Side-chain replacements in an antibody Fv modelled against a Mytilus fucolectin domain protein

The starting design was an antibody Fv, a heavy chain (HC) and a light chain (LC) variable domain, set against a largely loop-built surface of the fucolectin tachylectin-4 pentraxin-1 domain-containing protein from Mytilus. All structures and binding outcomes described here came from computational prediction, not from measurement.

Target sequence: MLLVLLIHTTALLTAVAQHNLTRFGTATQSSNIGGGYAVYAIRPPISNDFSLKICSHTYVDHSSNKPAWWMFKFSFGYAYITNITIYYREGFARRMDGFKLCVANTSITPPVSDSCYEDPDPGLPNTTQTISFNQLGQYVIYFDSKGSKETSGRYDRPTVELCYVAIDGRFITIM

Starting design: VH: QVQLQESGPGLVAPSQSLSITCTVSGFSLTSYYVNWVRQPPGKGLEWLGMIKTSGKTYYNSALKSRLSISKDNSKSQVFLKMNSLHTDDTARYYCARFDDFFLEYWGQGTTLTVSS VL: DIVLTQSPASLSASVGETVTITCRASGNIGIYLAWYQQKQGKSPQLLVYYASNLEDGVPSRFSGSGSGTQYSLKINSLQPDDFGSYYCQHLYDYPYTFGGGTKLEIK

Here is the predicted structure of the unmutated complex.
């Protein structure tokens, strides 16, 4: 009873203090070769304006049908995640078709999580989206196994191109 | 069919301004970037700049004080403007569709001669 | 600005020969290099993207290689249709500069 009341009081104080948690972790991705490193998606600037020096970019492997993913891990274990805003490469919404965005407790891909947002059909997704999760997690995973079809028929293989991922939430504080 | 076609004035006097129009079909300017490239007679290719779907522009650093790229999405047109022309600006001017770190589709180009 | 140095500037070869054209970047551009062919009086045409991937419809006798700062375009068993000019371009960072070109002529 007393511990529940103390946790409730502490949660009220921390619940009004939302934070950008993006800087409190590390990023990896399924592939990379020269530029477009995963860590760029957790650093400023906050925009959709793509450059290999400021955005993540997975390598497109035309010889295989491997999934593409980008993954964030909190350095301190778990956080309560309220919202995630993705800033996907401007002009390339067609490559987001069929994507999943998951809050997960493990680094397994495909993600094994009950808390995934899946890109709905029909239509092209917005390259900037805010997705609500309200979920405790250690990992944020952007995952695409469907791929895309370019106007010219190229790039039917999955790829991920994230310029920034804003992770909003709060630290869990135990008094 | 993806197509790009440049049109321009052909002949312009020094110190005047150039305006070249790139008309595109088979794709939307809300989905693809467009680059401008020129080629002086008998010489190599020179990248001039790019316009992204947002309208944000990037230019060749040596020429950026004289260049302006704009577009009209509803007309499927991209515009290259260049001020203070020199005879060295005599070239064939191309527009090309940017496709993820390469230029896949090119227009036929239009020739500009800068001469008095 | 990243400068691309293309070698040789011109090359004479006979049908059936194998030729190699090189492109050297003044800074690391990873795999973000494209090769174009331009025939006399025509627009450039994409041959290779991502340093080594052939564009659809390009004959398999063409091959691209390299990463970092050193790149090559190799043409095996030259055909009459292969004569013309070749350009490399990097698209790693602005400006997206071209190499100086290589003119491939029939011997």
């Amino acid at each position: 009873m007393l511990l529940v009341l103390l946790i409730h009081t502490t949660a009220l104080l921390t619940a009004v203090a939302q934070h950008n948690l993006t800087r409190f972790g590390t990023a990896t991705q399924s592939s990379n070769i020269g530029g477009g490193y995963a860590v760029y998606a957790i650093r400023p600037p906050i925009s959709n304006d793509f450059s290999l020096k400021i955005c993540s970019h997975t390598y497109v492997d035309h010889s295989s049908n491997k999934p593409a993913w980008w993954m964030f891990k909190f350095s301190f274990g778990y956080a309560y995640i309220t919202n995630i805003t993705i800033y996907y490469r401007e002009g390339f919404a067609r490559r987001m078709d069929g994507f999943k965005l998951c809050v997960a407790n493990t680094s397994i891909t495909p993600p094994v999580s009950d808390s995934c947002y899946e890109d709905p059909d029909p239509g092209l997704p917005n390259t900037t989206q805010t997705i609500s999760f309200n979920q405790l997690g250690q990992y944020v995973i952007y995952f695409d196994s469907k791929g895309s079809k370019e106007t010219s028929g190229r790039y039917d293989r999955p790829t991920v191109e994230l310029c920034y991922v804003a992770i909003d939430g709060r630290f869990i504080t135990i008094m | 069919q993806v197509q790009l076609q440049e049109s321009g004035p052909g002949l312009v006097a020094p110190s005047q301004s150039l305006s070249i129009t790139c008309t595109v079909s088979g794709f939307s300017l809300t989905s693809y970037y467009v680059n401008w490239v020129r080629q002086p007679p008998g010489k190599g290719l020179e990248w001039l700049g790019m316009i992204k779907t947002s309208g944000k522009t990037y230019y060749n650093s040596a020429l950026k004080s004289r260049l302006s790229i704009s577009k009209d999405n509803s007309k499927s047109q991209v515009f290259l403007k260049m001020n203070s022309l020199h005879t060295d600006d005599t070239a064939r001017y191309y527009c090309a569709r940017f496709d993820d770190f390469f230029l896949e589709y090119w227009g036929q180009g239009t020739t500009l001669t800068v001469s008095s | 600005d990243i400068v691309l140095t293309q070698s040789p500037a011109s090359l004479s070869a006979s049908v059936g020969e194998t030729v190699t054209i090189t492109c050297r970047a003044s800074g690391n551009i990873g795999i973000y290099l494209a090769w174009y062919q331009q025939k006399q009086g025509k627009s450039p045409q994409l041959l290779v993207y991502y340093a080594s991937n052939l564009e659809d419809g390009v004959p398999s006798r063409f091959s691209g290689s390299g990463s970092g700062t050193q790149y090559s375009l190799k043409i095996n068993s030259l055909q009459p249709d292969d004569f013309g000019s070749y350009y490399c371009q990097h698209l790693y960072d602005y400006p997206y500069t071209f190499g100086g070109g290589t003119k491939l002529e029939i011997k």

Residues are numbered sequentially along each chain, not by an antibody numbering scheme. Binder residues are marked HC or LC, and unmarked residues belong to the target.

In the starting model, HC Y33, T53 and S54 gathered around E90, while HC K52, K56 and Y58 engaged D49. In CDR-H3, HC D100 formed salt bridges with R89 and R95, and HC F101 lay against F50, L52, H57 and R89. HC D99, HC E104 and LC E55 paired with R154. The light chain also reached I33, L52, K53, H57, Y59, V60 and H62. Each variant was made from, and compared with, the best design up to that point, called the template.

The first variant combined T to S at HC position 53 with G to R at LC position 30, and the predicted effect was negligible. In CDR-H2, the serine lost the threonine's hydrogen bond to E90 and only grazed G91. In CDR-L1, the arginine rested against G34, which the glycine had hardly reached, and hydrogen-bonded to Y37. A loss at one site may have offset a gain at the other, but the two were not separated. The starting design remained the template.

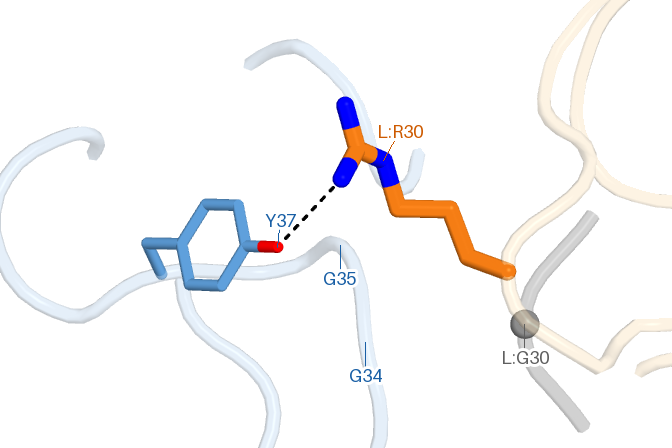
G to R at LC position 30 beside target G34, G35 and Y37, with the old residue in gray, the new one in orange and the target's residues in blue. These views use one predicted model apiece and draw its polar contacts as dashes; some don't hold up in repeat predictions, and the text doesn't count them.

With G to Y at LC position 30 alone, predicted binding was stronger than that of the template. The tyrosine lay against G34, and LC Y32 gained a hydrogen bond to the G34 backbone while losing its contacts with H57. Glycine leaves the backbone of a loop exposed, and a flat ring was plausibly a good cover for this one. The variant became the template.

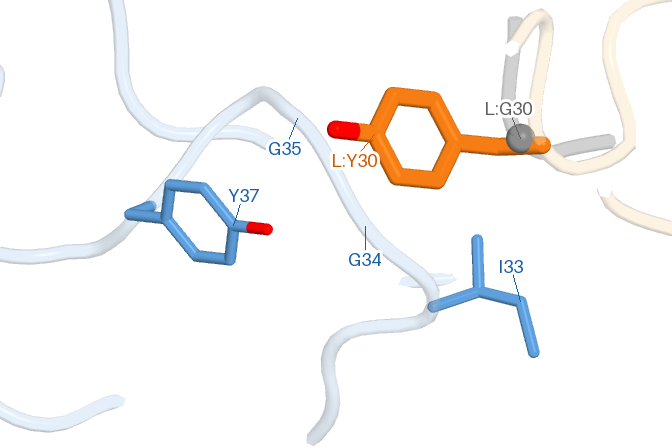
G to Y at LC position 30, with target I33, G34, G35 and Y37.

S to E at HC position 31 together with Y to D at LC position 30 probably lowered affinity sharply, according to the model. In CDR-H1, the glutamate kept the serine's backbone hydrogen bond to R94 but formed no salt bridge. The aspartate still touched G34 and bonded to the G35 backbone, and the hydrogen bond from LC Y32 moved from G34 to G35. The contacts hardly explained so large a loss, although the missing ring and the cost of desolvating unpaired carboxylates may have contributed. Neither replacement was kept.

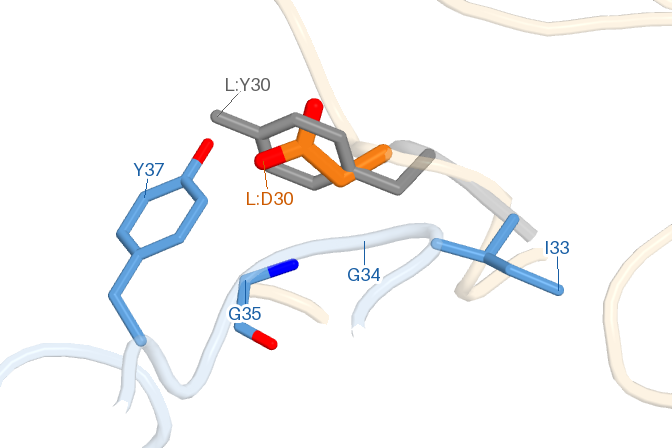
Y to D at LC position 30, with target I33, G34, G35 and Y37.

Y to H at HC position 33, paired with E to D at HC position 104, appeared to impair predicted binding severely. In the template, HC Y33 had hydrogen-bonded to E90 and nestled against E90 and F92, and HC E104 had formed a salt bridge with R154. The variant could not be placed reliably on the target, so its contacts could not be read or the loss assigned to either site. The template was retained.

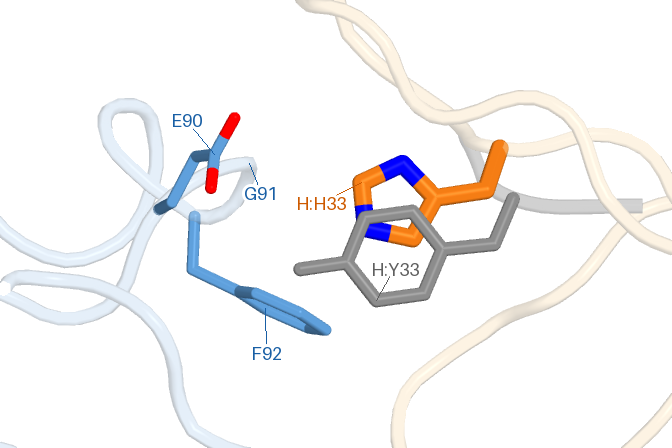
Y to H at HC position 33, with target E90, G91 and F92.

F to W at HC position 102 and E to D at HC position 104, applied together in CDR-H3, yielded a tighter predicted binder. The tryptophan leaned on R154 as the phenylalanine had, and the shorter acid kept its salt bridge to that arginine. Nearby, HC D99 gained a salt bridge with R94 and HC D100 a backbone hydrogen bond to R89, suggesting that the loop had settled differently. Both replacements were carried forward, with the credit undivided. Because HC D104 was acceptable here, HC H33 became the likelier cause of the preceding loss.

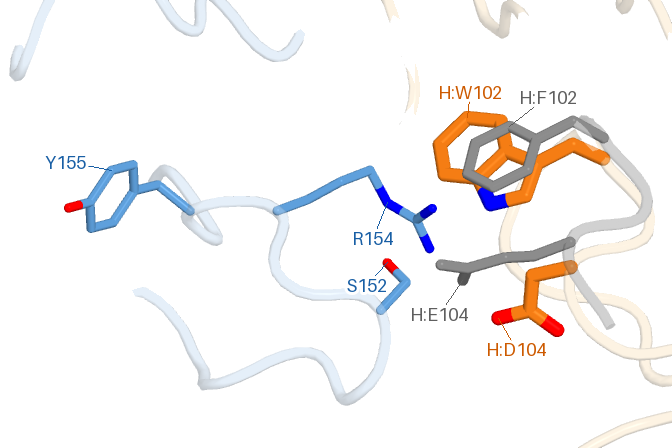
F to W at HC position 102 and E to D at HC position 104, with target S152, R154 and Y155.

The variant with S to K at LC position 52 was evaluated next, and the predicted change was inconsequential. This CDR-L2 serine had made no lasting contact, and the lysine merely brushed Y59. The position seemed too peripheral for added length or charge to matter, and the serine stayed.

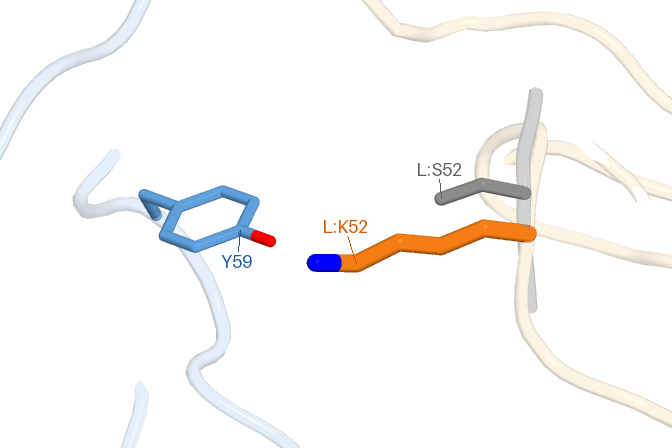
S to K at LC position 52, with target Y59.

For I to V at LC position 31 combined with L to A at LC position 91, computed binding exceeded that of the template. The valine kept the isoleucine's contact with I33 but gave up Y59. In CDR-L3, the alanine lightly touched L52, where the leucine had made no stable contact. LC Y32 returned to H57 and HC Y58 closed against D49, while HC D99 lost its salt bridge with R154. The smaller side chains may have let neighbouring rings seat better, though neither was tested alone. Both entered the template.

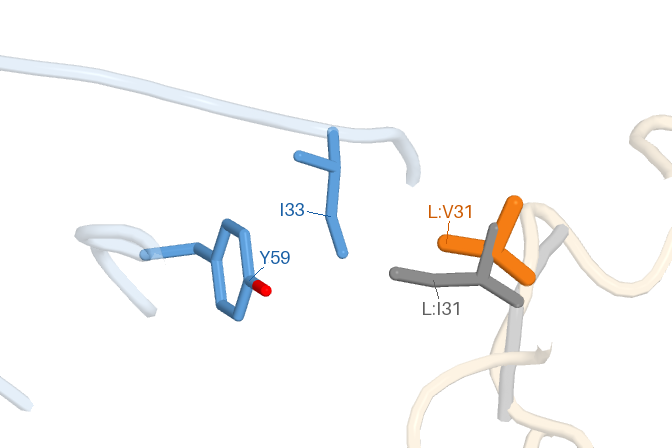
I to V at LC position 31, with target I33 and Y59.

The model indicated that Y to S at LC position 49 probably left affinity unaltered. This framework tyrosine had hydrogen-bonded to H62, whereas the serine made no persistent contact. The salt bridge from HC D104 to R154 and a hydrogen bond from LC Y50 to H57 also disappeared, suggesting that these polar contacts contributed little net stability. The template was unchanged.

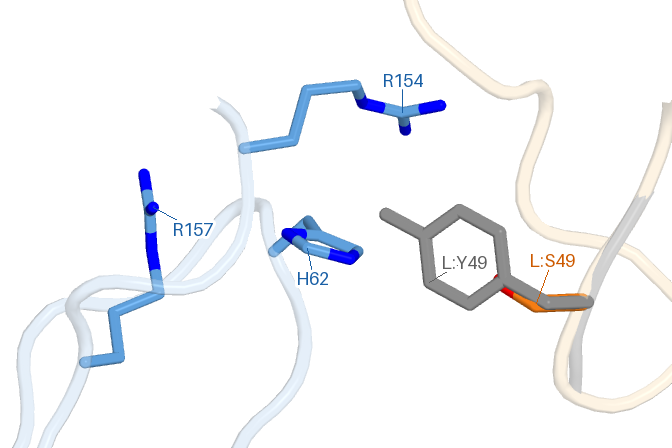
Y to S at LC position 49, with target H62, R154 and R157.

D to S at HC position 99 appeared to have no effect on predicted binding. The aspartate had paired with R94 and hydrogen-bonded to S152, and the serine bonded to E150 instead. With both acidic and basic target groups within reach, a neutral hydroxyl evidently served about as well as a charge. The serine was not adopted.

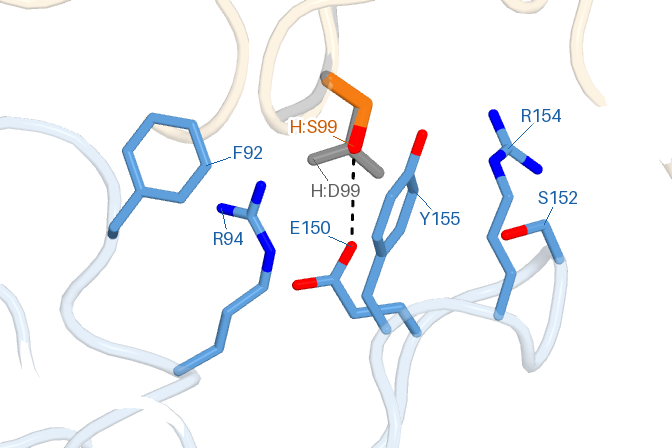
D to S at HC position 99, with target F92, R94, E150, S152, R154 and Y155.

Introducing Y to L at HC position 33 and Y to F at LC position 50 gave a much looser predicted binder. The leucine scarcely reached E90, losing both the hydrogen bond to its backbone and the contact with F92. The phenylalanine stayed against Y59 but had no hydroxyl to bond with H57. That bond had already vanished without penalty in the LC S49 variant, which pointed to HC position 33 without proving it responsible. Both tyrosines were retained.

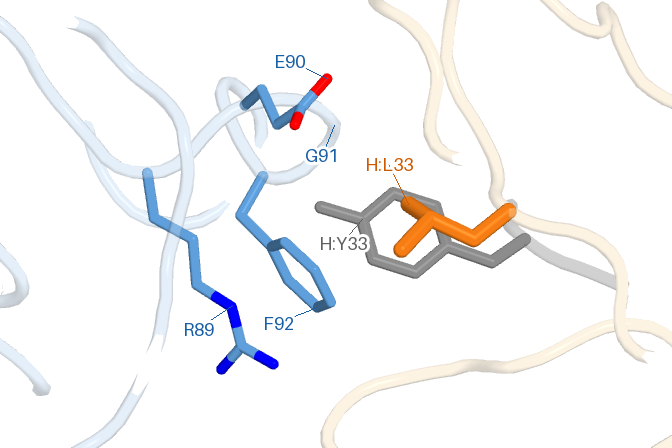
Y to L at HC position 33, with target R89, E90, G91 and F92.

D to L at HC position 100 was assessed alone and was predicted to be detrimental. The aspartate had formed salt bridges with R89 and R95, despite lying near the like-charged E161. The leucine kept the backbone hydrogen bond to R89 and found nonpolar contact with V60 and Y155, and HC D99 took up a salt bridge with R95. These gains apparently did not make up for removing a carboxylate from between the arginines, and the variant was dropped.

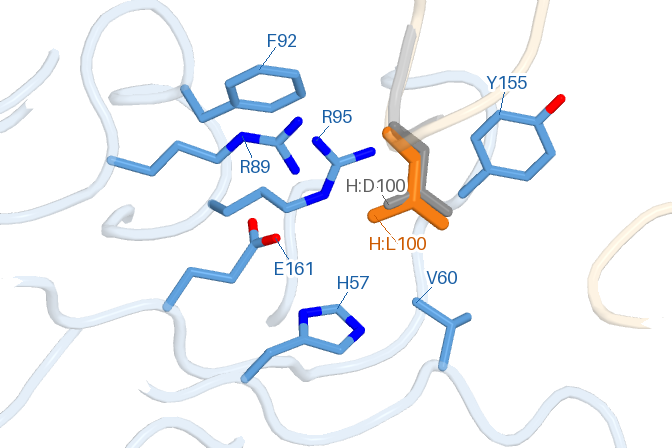
D to L at HC position 100, with target H57, V60, R89, F92, R95, Y155 and E161.

With Y to D at LC position 94, modelled binding was on par with that of the template. The CDR-L3 tyrosine had only skimmed F50, and the aspartate found no regular partner. HC Y58 also eased away from D49. The ring seemed to have contributed little, and the template stood.

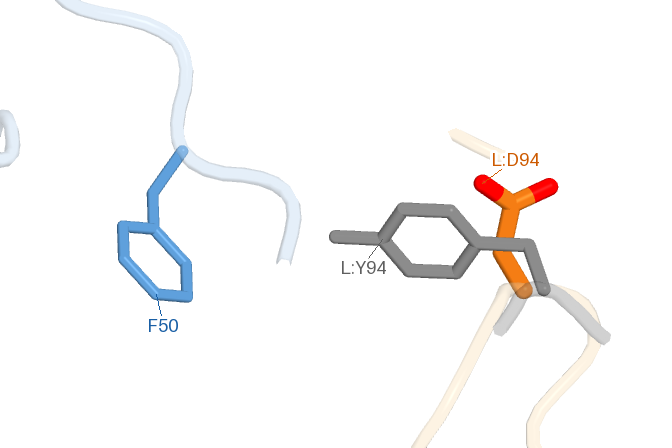
Y to D at LC position 94, with target F50.

By prediction, Y to H at HC position 33 with Y to F at HC position 58 probably reduced affinity greatly. The histidine touched E90 but neither bonded to its backbone nor reached F92. The phenylalanine lost the tyrosine's hydrogen bond to D49 and most of its contact there. New hydrogen bonds from HC S54 to E90 and from HC W102 to Y155 evidently did not compensate. Either replacement could have contributed, and neither was kept.

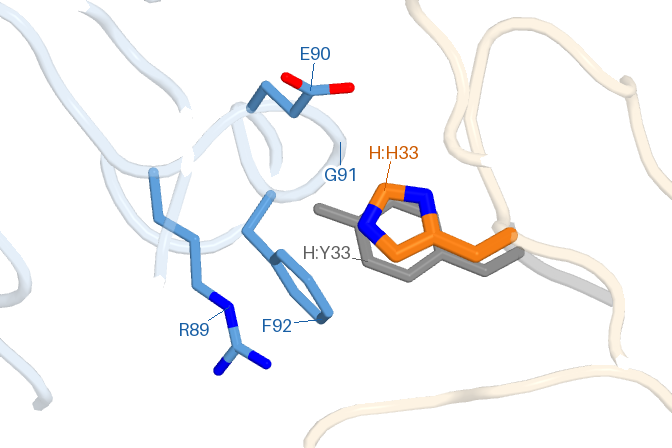
Y to H at HC position 33, with target R89, E90, G91 and F92.

Y to H at HC position 33 with K to F at HC position 52 appeared to weaken modelled binding considerably. This time the histidine kept the hydrogen bond to the E90 backbone, but it again missed F92. The phenylalanine gave up the lysine's salt bridge with D49 and hydrogen bond to the F50 backbone, and sat against D49 and E90, poor neighbours for a nonpolar ring. The template was retained. Every variant lacking HC Y33 had fared far worse in the predictions, although each also carried another replacement.

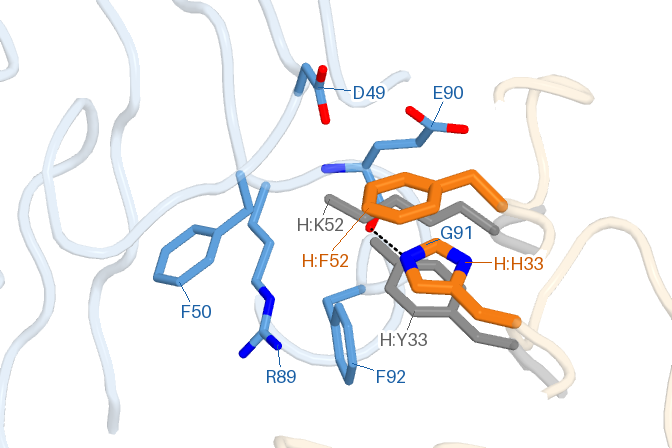
Y to H at HC position 33 and K to F at HC position 52, with target D49, F50, R89, E90, G91 and F92.

E to D at LC position 55, applied to the template, yielded a binder predicted to be equivalent. The shorter CDR-L2 acid no longer lay along R154 but preserved the salt bridge, so chain length seemed unimportant here. The glutamate was kept.

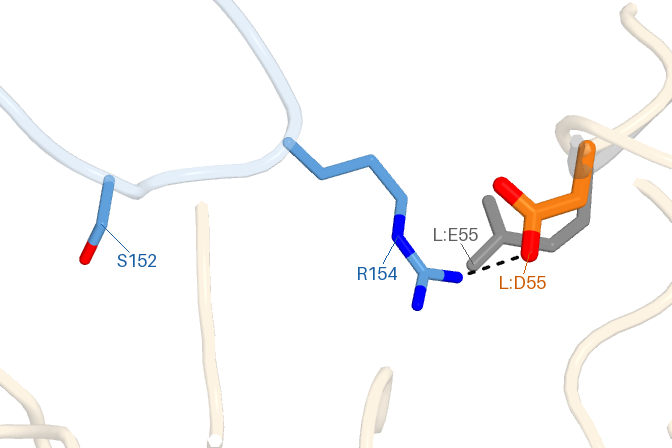
E to D at LC position 55, with target S152 and R154.

The best design overall therefore carried F to W at HC position 102, E to D at HC position 104, G to Y at LC position 30, I to V at LC position 31 and L to A at LC position 91. It was predicted to bind far better than the starting design, with a confidently modelled interface.

Final design: VH: QVQLQESGPGLVAPSQSLSITCTVSGFSLTSYYVNWVRQPPGKGLEWLGMIKTSGKTYYNSALKSRLSISKDNSKSQVFLKMNSLHTDDTARYYCARFDDFWLDYWGQGTTLTVSS VL: DIVLTQSPASLSASVGETVTITCRASGNIYVYLAWYQQKQGKSPQLLVYYASNLEDGVPSRFSGSGSGTQYSLKINSLQPDDFGSYYCQHAYDYPYTFGGGTKLEIK

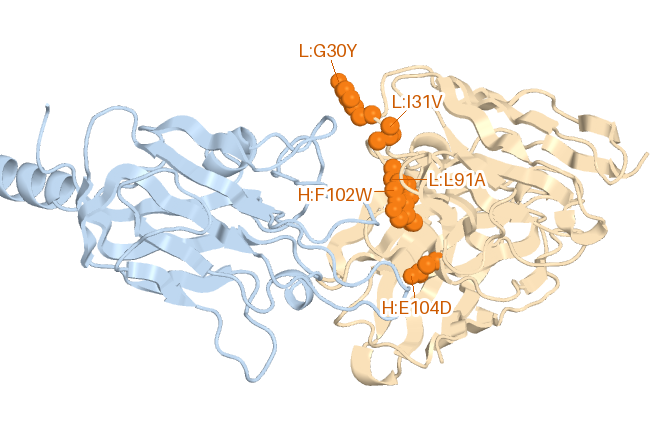
The whole final complex, with the target in pale blue, the binder in pale orange and the side chains that differ from the start as orange spheres.

Taken together, the predictions favored an acid at HC position 100 to meet R89 and R95, and a tyrosine at LC position 30 to cover G34, each supported by a lone replacement. Paired replacements pointed to a tyrosine at HC position 33, spanning the E90 backbone and F92, and more tentatively to HC K52 and Y58 as polar partners for D49. HC F101 against F50, L52 and H57 persisted in the final interface but was never varied.

The predictions also favored two pairs, HC W102 with D104 near R154, and the small LC V31 with A91. The replacements tried at HC position 99 and LC positions 49, 52, 55 and 94 made little difference. They argued against leucine in place of HC D100 and, less directly, against histidine or leucine at HC position 33, phenylalanine facing D49, and acids introduced together at HC position 31 and LC position 30.